Side-chain replacements in a minibinder against a bacterial GNAT-domain toxin

The target, the GNAT-domain toxin component of a bacterial toxin-antitoxin system, presents a chemically mixed site. Exposed strand backbone needs hydrogen-bond partners, while methionines and aromatic rings offer nonpolar surface bordered by acidic side chains. A binder has to cover that surface without burying polar groups unpaired.

Target sequence: MIVAENEQGALAAFMGIEGQKLEMLFISPEERERGLERKLFQYGMEKFAVNTLGVNEQNPQANGFYEHMGFQVFKRTDHDEQGNPYPILYMRPV

Starting binder, 77 residues: MEVEVEEFEDGIRIKILKEVDKKLFRLLKRLLRGEIDVEEAIEYLMDYYEFQPSSSSSPKEILEKIVKAVKDFRRLQ

The predicted pose of the binder on its target:
Amino acid sequence: MIVAENEQGALAAFMGIEGQKLEMLFISPEERERGLERKLFQYGMEKFAVNTLGVNEQNPQANGFYEHMGFQVFKRTDHDEQGNPYPILYMRPV
Amino acid sequence: MEVEVEEFEDGIRIKILKEVDKKLFRLLKRLLRGEIDVEEAIEYLMDYYEFQPSSSSSPKEILEKIVKAVKDFRRLQ
């Protein structure tokens, strides 16, 4: 688990990595438009060799973010890992 | 659980919680999936960690902040 804190010591973001898969990435709304998500994800790639992730198909903004970071969709499922009918786009580096 | 600290150039501090127990990581996933709510997740954390009178910056406190932040933070997935 990787945690980012701002200069005031408040939680700014958190990122969960299991093996080389990114399981979660969350950013404080107060930190948006500051590039923290890019810096933190790049830290995950460099230090933890993150090379796979899943994005909810209904969240195209997240898909666009990871495509910008050099990832591409390689697999799609019709249901999430819990069996709910939420399609997942699985991504890996180009 | 060991905490490592690095600092980005803009004053953002990175804390790495190594060796997070698989049960705690699974707890966070369940919270994110909506299988449990914040109150249930906090109760689990309290039951999982014994009282520790010597530390104020424990991994437990960081995990509590994360659990409470899930509702308000932007999910990039």
């Amino acid at each position: 688990m990787i945690v980012a804190e701002n200069e005031q010591g408040a939680l700014a973001a958190f990122m969960g990595i299991e093996g080389q898969k990114l399981e979660m990435l969350f950013i404080s709304p107060e930190e948006r438009e500051r590039g923290l998500e890019r810096k933190l994800f790049q830290y995950g790639m460099e230090k933890f060799a993150v090379n796979t992730l899943g994005v909810n198909e209904q969240n195209p903004q997240a898909n666009g973010f990871y495509e910008h970071m050099g990832f591409q969709v390689f697999k799609r499922t019709d249901h999430d890992e819990q069996g709910n009918p939420y399609p997942i786009l699985y991504m890996r580096p180009v | 659980m060991e905490v490592e600290v690095e600092e980005f150039e803009d004053g953002i501090r990175i804390k790495i919680l190594k060796e997070v127990d698989k049960k705690l990581f699974r707890l966070l996933k369940r919270l994110l999936r909506g299988e449990i709510d914040v109150e249930e997740a906090i109760e689990y954390l309290m039951d999982y960690y014994e009282f520790q009178p010597s530390s104020s910056s424990s991994p437990k406190e960081i995990l509590e902040k994360i659990v409470k932040a899930v509702k308000d933070f932007r999910r990039l997935q």

All structures and effects described here are model predictions, and none has been tested by experiment. Each design is compared with the template, the best binder up to that point, and every replacement is in the binder.

Design 1. F25H makes predicted affinity fall sharply. In the template, Phe25 of the binder's first helix lies against target Met1, Gly16, Glu18, Glu23 and Met24. Histidine is smaller and more polar, and probably suits the methionines poorly. The variant cannot be placed reliably on the target, so its contacts are unknown.

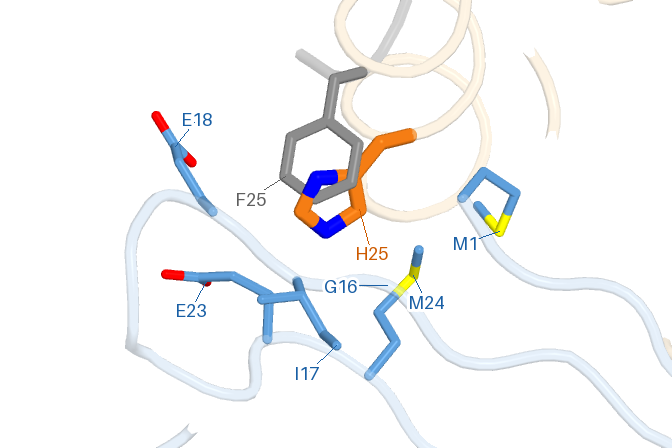
F25H beside target Met1, Gly16, Ile17, Glu18, Glu23 and Met24, with the old side chain gray, the new one orange and target residues blue, as in all close-ups. The close-ups each come from a single predicted structure, whose polar contacts are dashed; the text follows the consensus of the predictions, so the two can differ.

Design 2. F73Y leaves the ranking essentially unchanged. Phe73, in the binder's C-terminal tail, sits among target Leu11, Ala12, Phe14, Phe26, Ile27 and Ser28. Tyrosine meets only Phe26 and Pro29, perhaps because its hydroxyl is hard to bury in that pocket. Gains around the binder's first helix, including contacts with target Met24, may offset the loss.

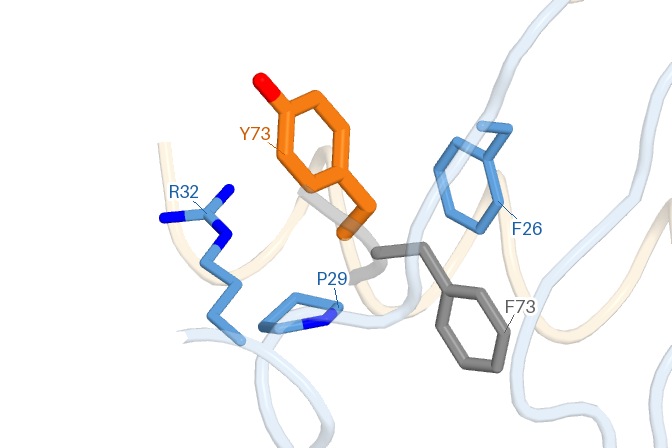
F73Y near target Phe26, Pro29 and Arg32, with the old binder laid onto the new pose.

Design 3. With E6I and L76S, the design ranks far lower. Binder Glu6, on the first strand, hydrogen-bonds to target Tyr43, which an isoleucine side chain cannot do. Binder Leu76, in the tail, nestles against target Leu25, Glu37, Ala62 and Phe65, a space that serine is too small to fill. No dependable binding geometry emerges, and either replacement could be responsible.

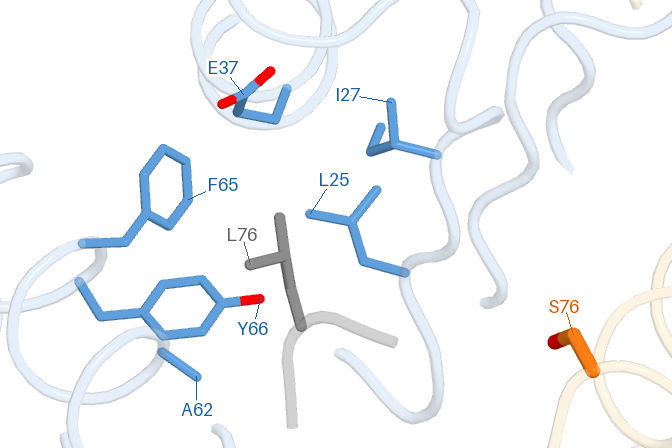
L76S among target Leu25, Ile27, Glu37, Ala62, Phe65 and Tyr66, with the variant laid onto the earlier design's pose.

Design 4. I66L with F73S is predicted to weaken binding. In the binder's third helix, Leu66 keeps target Phe14 but trades Met1 for Val3 and Leu11. Binder Ser73 leaves the pocket and touches only target Phe26 and Pro29. Tyrosine makes the same retreat without penalty, so the cost may lie in losing the ring altogether, in the change at position 66, or in both.

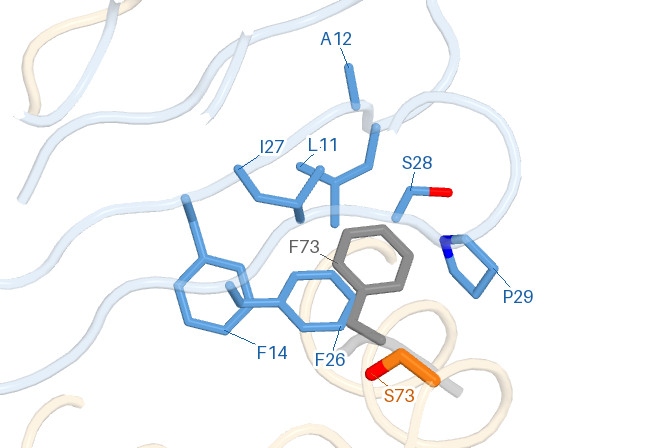
F73S with target Leu11, Ala12, Phe14, Phe26, Ile27, Ser28 and Pro29.

Design 5. The modelled interface improves with E35Y. Glu35, in the loop after the binder's first helix, only grazes target Gln82. Tyrosine rests against target Gln82 and Asn84 and hydrogen-bonds to the latter. A neutral ring with a polar tip plausibly suits these amides better than a carboxylate does, especially with target Asp80 and Glu81 in the same loop. This design becomes the template.

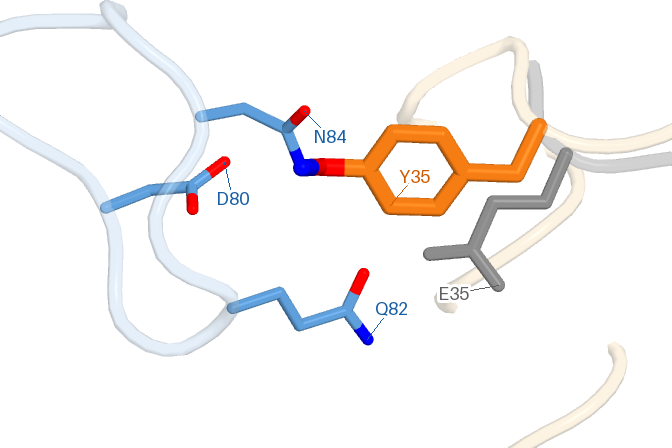
E35Y beside target Asp80, Gln82 and Asn84.

Design 6. L17Y lowers predicted affinity. Leu17, on the binder's second strand, pairs its backbone with target Met1 and also lies against that residue. Tyrosine keeps both interactions and reaches target Val3. However, binder Phe25 loses target Met1 and Glu18, and binder Lys29 switches its salt bridge from target Glu18 to Glu23. The larger ring may disturb the seating of the first helix.

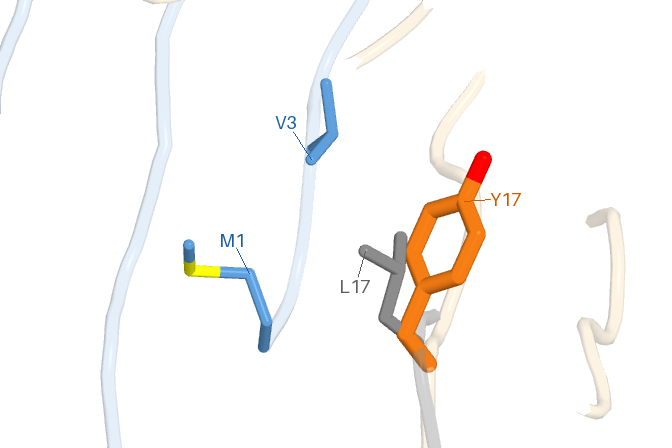
L17Y with target Met1 and Val3.

Design 7. Together, I14L and V20L are predicted to strengthen binding. On the binder's second strand, Leu14 retains target Ala4 and Tyr43 and adds Ile2, which binder Ile16 now also touches. Binder Leu20, in the following loop, makes less contact with target Met1 than valine does. A closer nonpolar fit along the strand is a plausible explanation, although neither replacement is tried alone. Both enter the template.

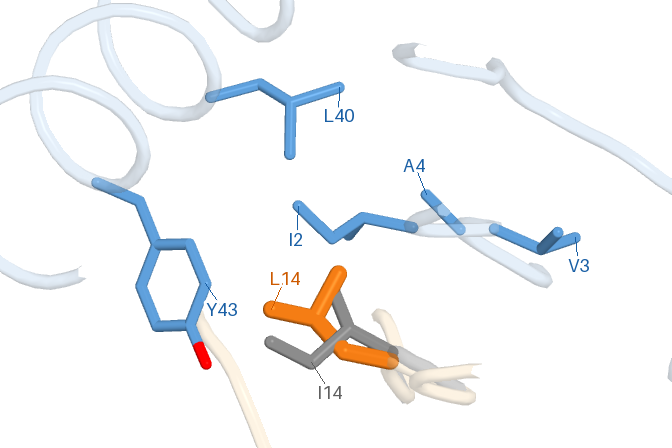
I14L among target Ile2, Val3, Ala4, Leu40 and Tyr43.

Design 8. L28I ranks about level with the template. Leu28, in the binder's first helix, brushes target Met1 and Met24, and isoleucine meets both more fully. The extra contact from this similarly sized, nonpolar side chain brings no evident benefit, and leucine stays.

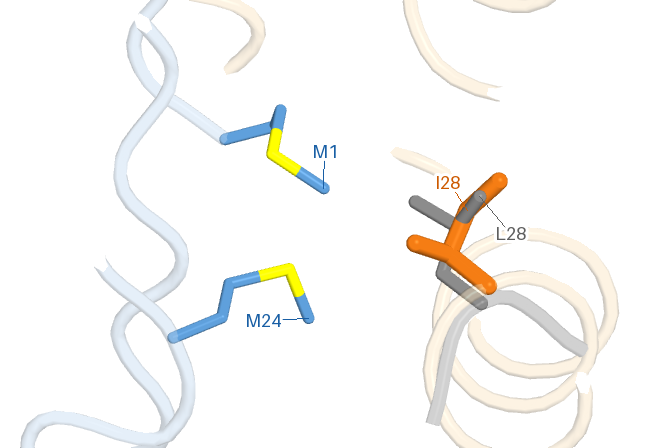
L28I beside target Met1 and Met24.

Design 9. The combination of L17E, L20F, D72Y and F73I is predicted to bind much worse. Binder Glu17 keeps the backbone pairing with target Met1 but loses leucine's nonpolar contact there. Binder Phe20 gains contact with target Met1, as does binder Tyr72, in the third helix, with target Pro29. Binder Ile73 retains only target Phe26 and Pro29 of the former pocket. The losses at positions 17 and 73 may outweigh the gains, but the individual effects cannot be separated.

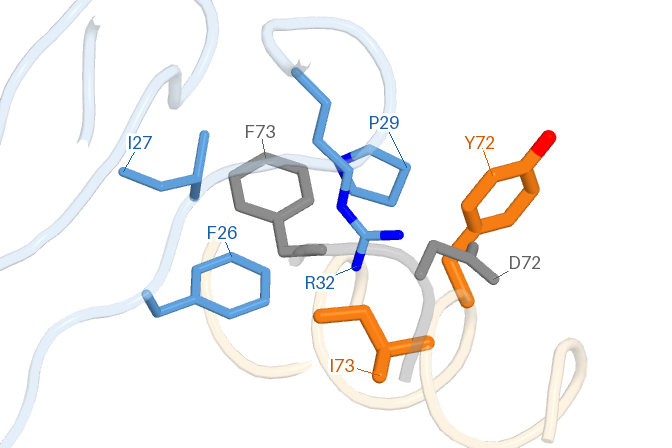
F73I and D72Y near target Phe26, Ile27, Pro29 and Arg32, with the old binder laid onto the new pose.

Design 10. F8Y, L28Y, R33H and R75A cause the modelled interface to deteriorate severely. On the binder's first strand, Tyr8 keeps target Lys39 but loses Tyr43, while binder Tyr28 sets a bulkier side chain against target Met1 and Met24. Binder His33, in the first helix, gives up arginine's salt bridges to target Glu23 and Glu81, as might be expected of a shorter, mostly uncharged residue. In the tail, Ala75 loses contact with target Phe26 and a backbone hydrogen bond to Asn59. Any of these changes could contribute.

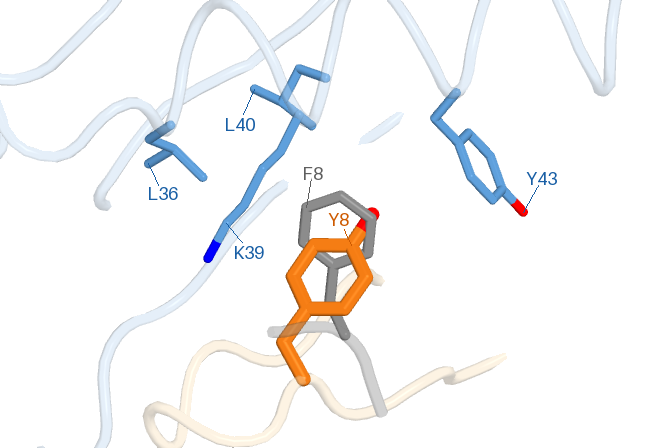
F8Y with target Leu36, Lys39, Leu40 and Tyr43.

Design 11. Predicted affinity rises with E4I, K15D, I16V and L32A. Position 4, on the binder's first strand, has no lasting target contact before or after. Binder Asp15 keeps its backbone pairing with target Val3, but exchanges lysine's salt bridge to target Glu5 for a potentially repulsive pair of acids. Binder Val16 adds target Tyr43 and Phe48 to its contact with Ile2. In the first helix, Ala32 still meets target Met24 and Phe26, and nearby Leu28 settles against target Met1 and Met24. Smaller side chains may allow a closer approach, though no single replacement can be credited. All four are carried forward.

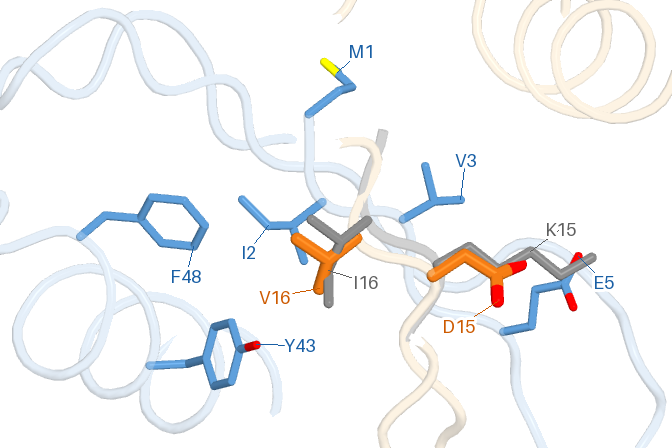
K15D and I16V with target Met1, Ile2, Val3, Glu5, Tyr43 and Phe48.

Design 12. The variant carrying L28I and I66M ranks lower. Binder Ile28 touches the same target methionines as leucine. Binder Met66 keeps target Met1 and Phe14 and adds Val3, but binder Val70 loses target Phe26 and binder Phe73 loses target Pro29. Since L28I is neutral in design 8, the long, flexible methionine is the likelier cause, perhaps by shifting the end of the third helix.

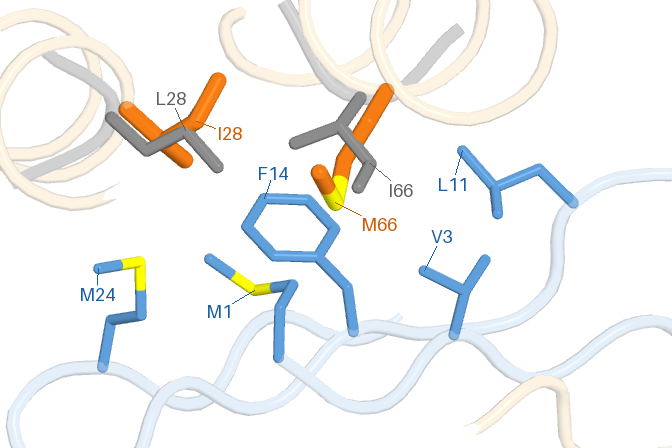
I66M and L28I with target Met1, Val3, Leu11, Phe14 and Met24.

Design 13. E9D makes no appreciable difference to predicted binding. Neither acid holds a persistent target contact from this loop between the binder's first two strands. The replacement shortens the side chain while preserving its charge, and it is not adopted.

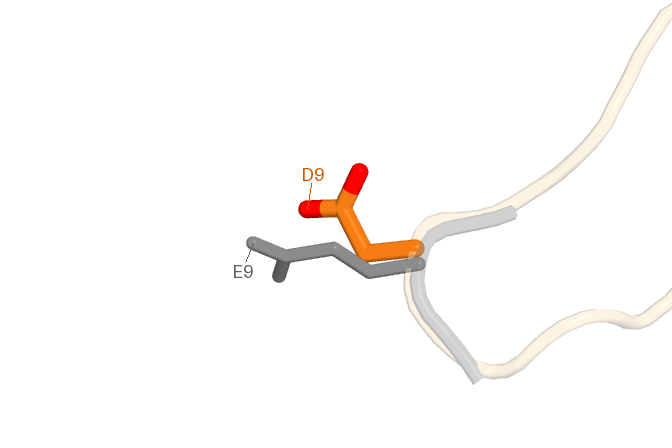
E9D, with no target residue close enough to be drawn.

Design 14. L28W plus R75M is predicted to weaken binding greatly. Binder Trp28 touches target Met1 and Met24, as leucine does, but with a much larger side chain. Binder Met75 keeps target Phe26 while losing the positive charge and the backbone hydrogen bond to target Asn59. Crowding or lost polar interactions could be at work, although the contacts do not account for so large a fall. Design 10 also alters both positions, so their effects remain entangled.

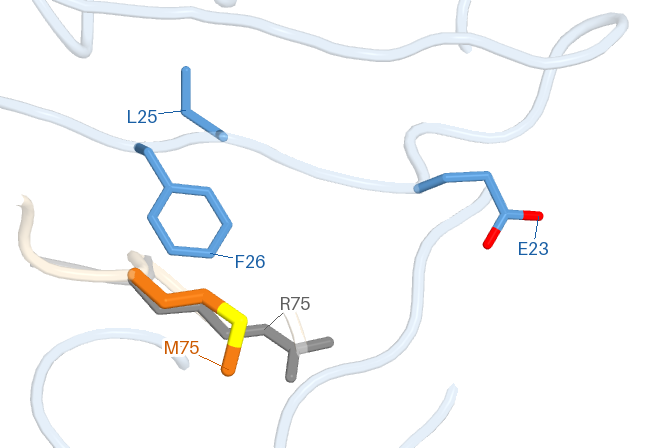
R75M near target Glu23, Leu25 and Phe26.

Design 15. Predicted affinity holds steady with R33K. Binder Lys33 preserves the salt bridges to target Glu23 and Glu81, and no longer sits close to the positively charged target Lys21. Either long, basic side chain appears to serve these acids, and the template keeps arginine.

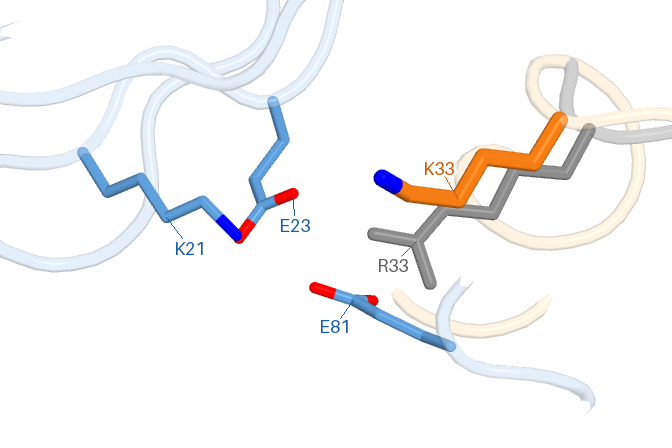
R33K with target Lys21, Glu23 and Glu81.

Design 16. L28I, now alone on the current template, leaves the ranking much as it is. Contacts with target Met1 and Met24 persist, and binder Lys29 moves its salt bridge from target Glu18 to Glu23 without evident cost. The result points more firmly to I66M as the liability in design 12. Leucine is retained.

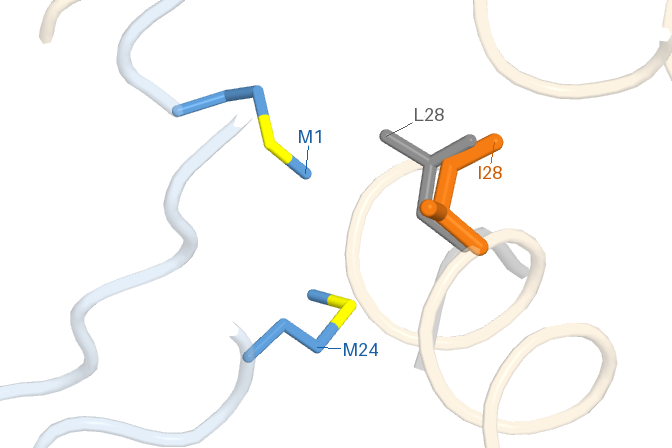
L28I against target Met1 and Met24.

Design 17. D15A is predicted to bind about as well as the template. Alanine removes the negative charge beside target Glu5 and keeps the backbone pairing with target Val3. Elsewhere, binder Tyr35 gains a hydrogen bond to target Asp80, while binder Gln77 loses its bonds to the backbone of target Leu22, Met24 and Gly54. Aspartate stays, although its side chain seems neither necessary nor costly.

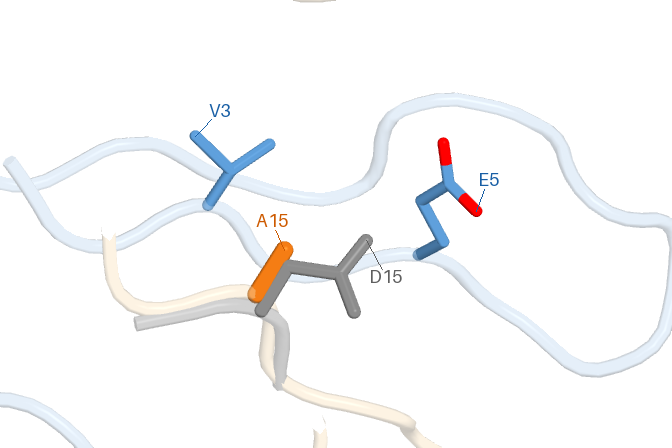
D15A beside target Val3 and Glu5.

Design 18. With D10E, D15Y, F73Y and L76S, predicted affinity falls steeply. Binder Glu10, in the loop between the strands, loses the salt bridge to target Lys39, whereas binder Tyr15 gains a hydrogen bond to target Glu5. Binder Tyr73 again leaves its pocket. Binder Ser76 loses the backbone pairing with target Leu25 and the contacts around Ala62, Phe65 and Tyr66, merely skimming Pro29. F73Y alone is tolerated in design 2 and L76S also appears in design 3, so serine is the leading suspect, though it is never isolated.

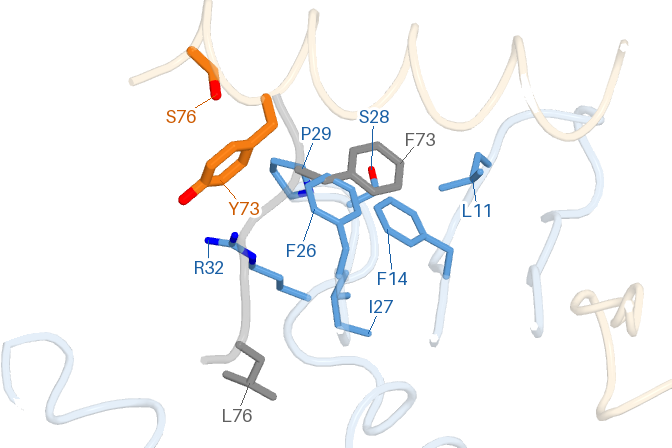
F73Y and L76S with target Leu11, Phe14, Phe26, Ile27, Ser28, Pro29 and Arg32.

The best binder overall is design 11, which carries E4I, I14L, K15D, I16V, V20L, L32A and E35Y. It ranks far above the starting binder, and its interface is modelled with confidence.

Final sequence: MEVIVEEFEDGIRLDVLKELDKKLFRLLKRLARGYIDVEEAIEYLMDYYEFQPSSSSSPKEILEKIVKAVKDFRRLQ

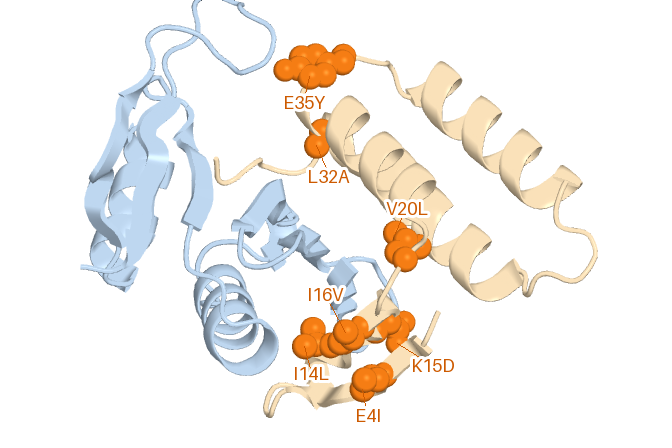
The final complex, with the target pale blue, the binder pale orange and side chains that differ from the start as orange spheres.

The predictions favor a binder that pairs its backbone with the target in two places: binder residues 13, 15 and 17 with target Glu5, Val3 and Met1, and tail residues 74, 76 and 77 with target Ile27, Leu25 and Asn56. Along the strands, they favor Phe8 and modest aliphatic side chains at binder positions 14 and 16, facing the nonpolar surface around target Ile2 and Tyr43, with leucine at 17 against target Met1.

In the binder's first helix, the preferred pattern is phenylalanine at 25 and leucine or isoleucine at 28 against the target's methionines, with alanine sufficient at 32. Arginine or lysine at 33 matches target Glu23 and Glu81, and tyrosine at 35 suits the target loop around Gln82. Toward the binder's C-terminus, the predictions favor keeping Ile66 against target Phe14, an aromatic ring at 73 by target Phe26, Arg75, and Leu76 in the pocket at target Phe65.

The clearest things to avoid are histidine at binder position 25 and tyrosine at 17, each unfavorable on its own. Serine at 76, methionine at 66, large rings at 28, nonaromatic residues at 73 and loss of Arg75 also accompany weaker predicted binding, but only in combination with other replacements.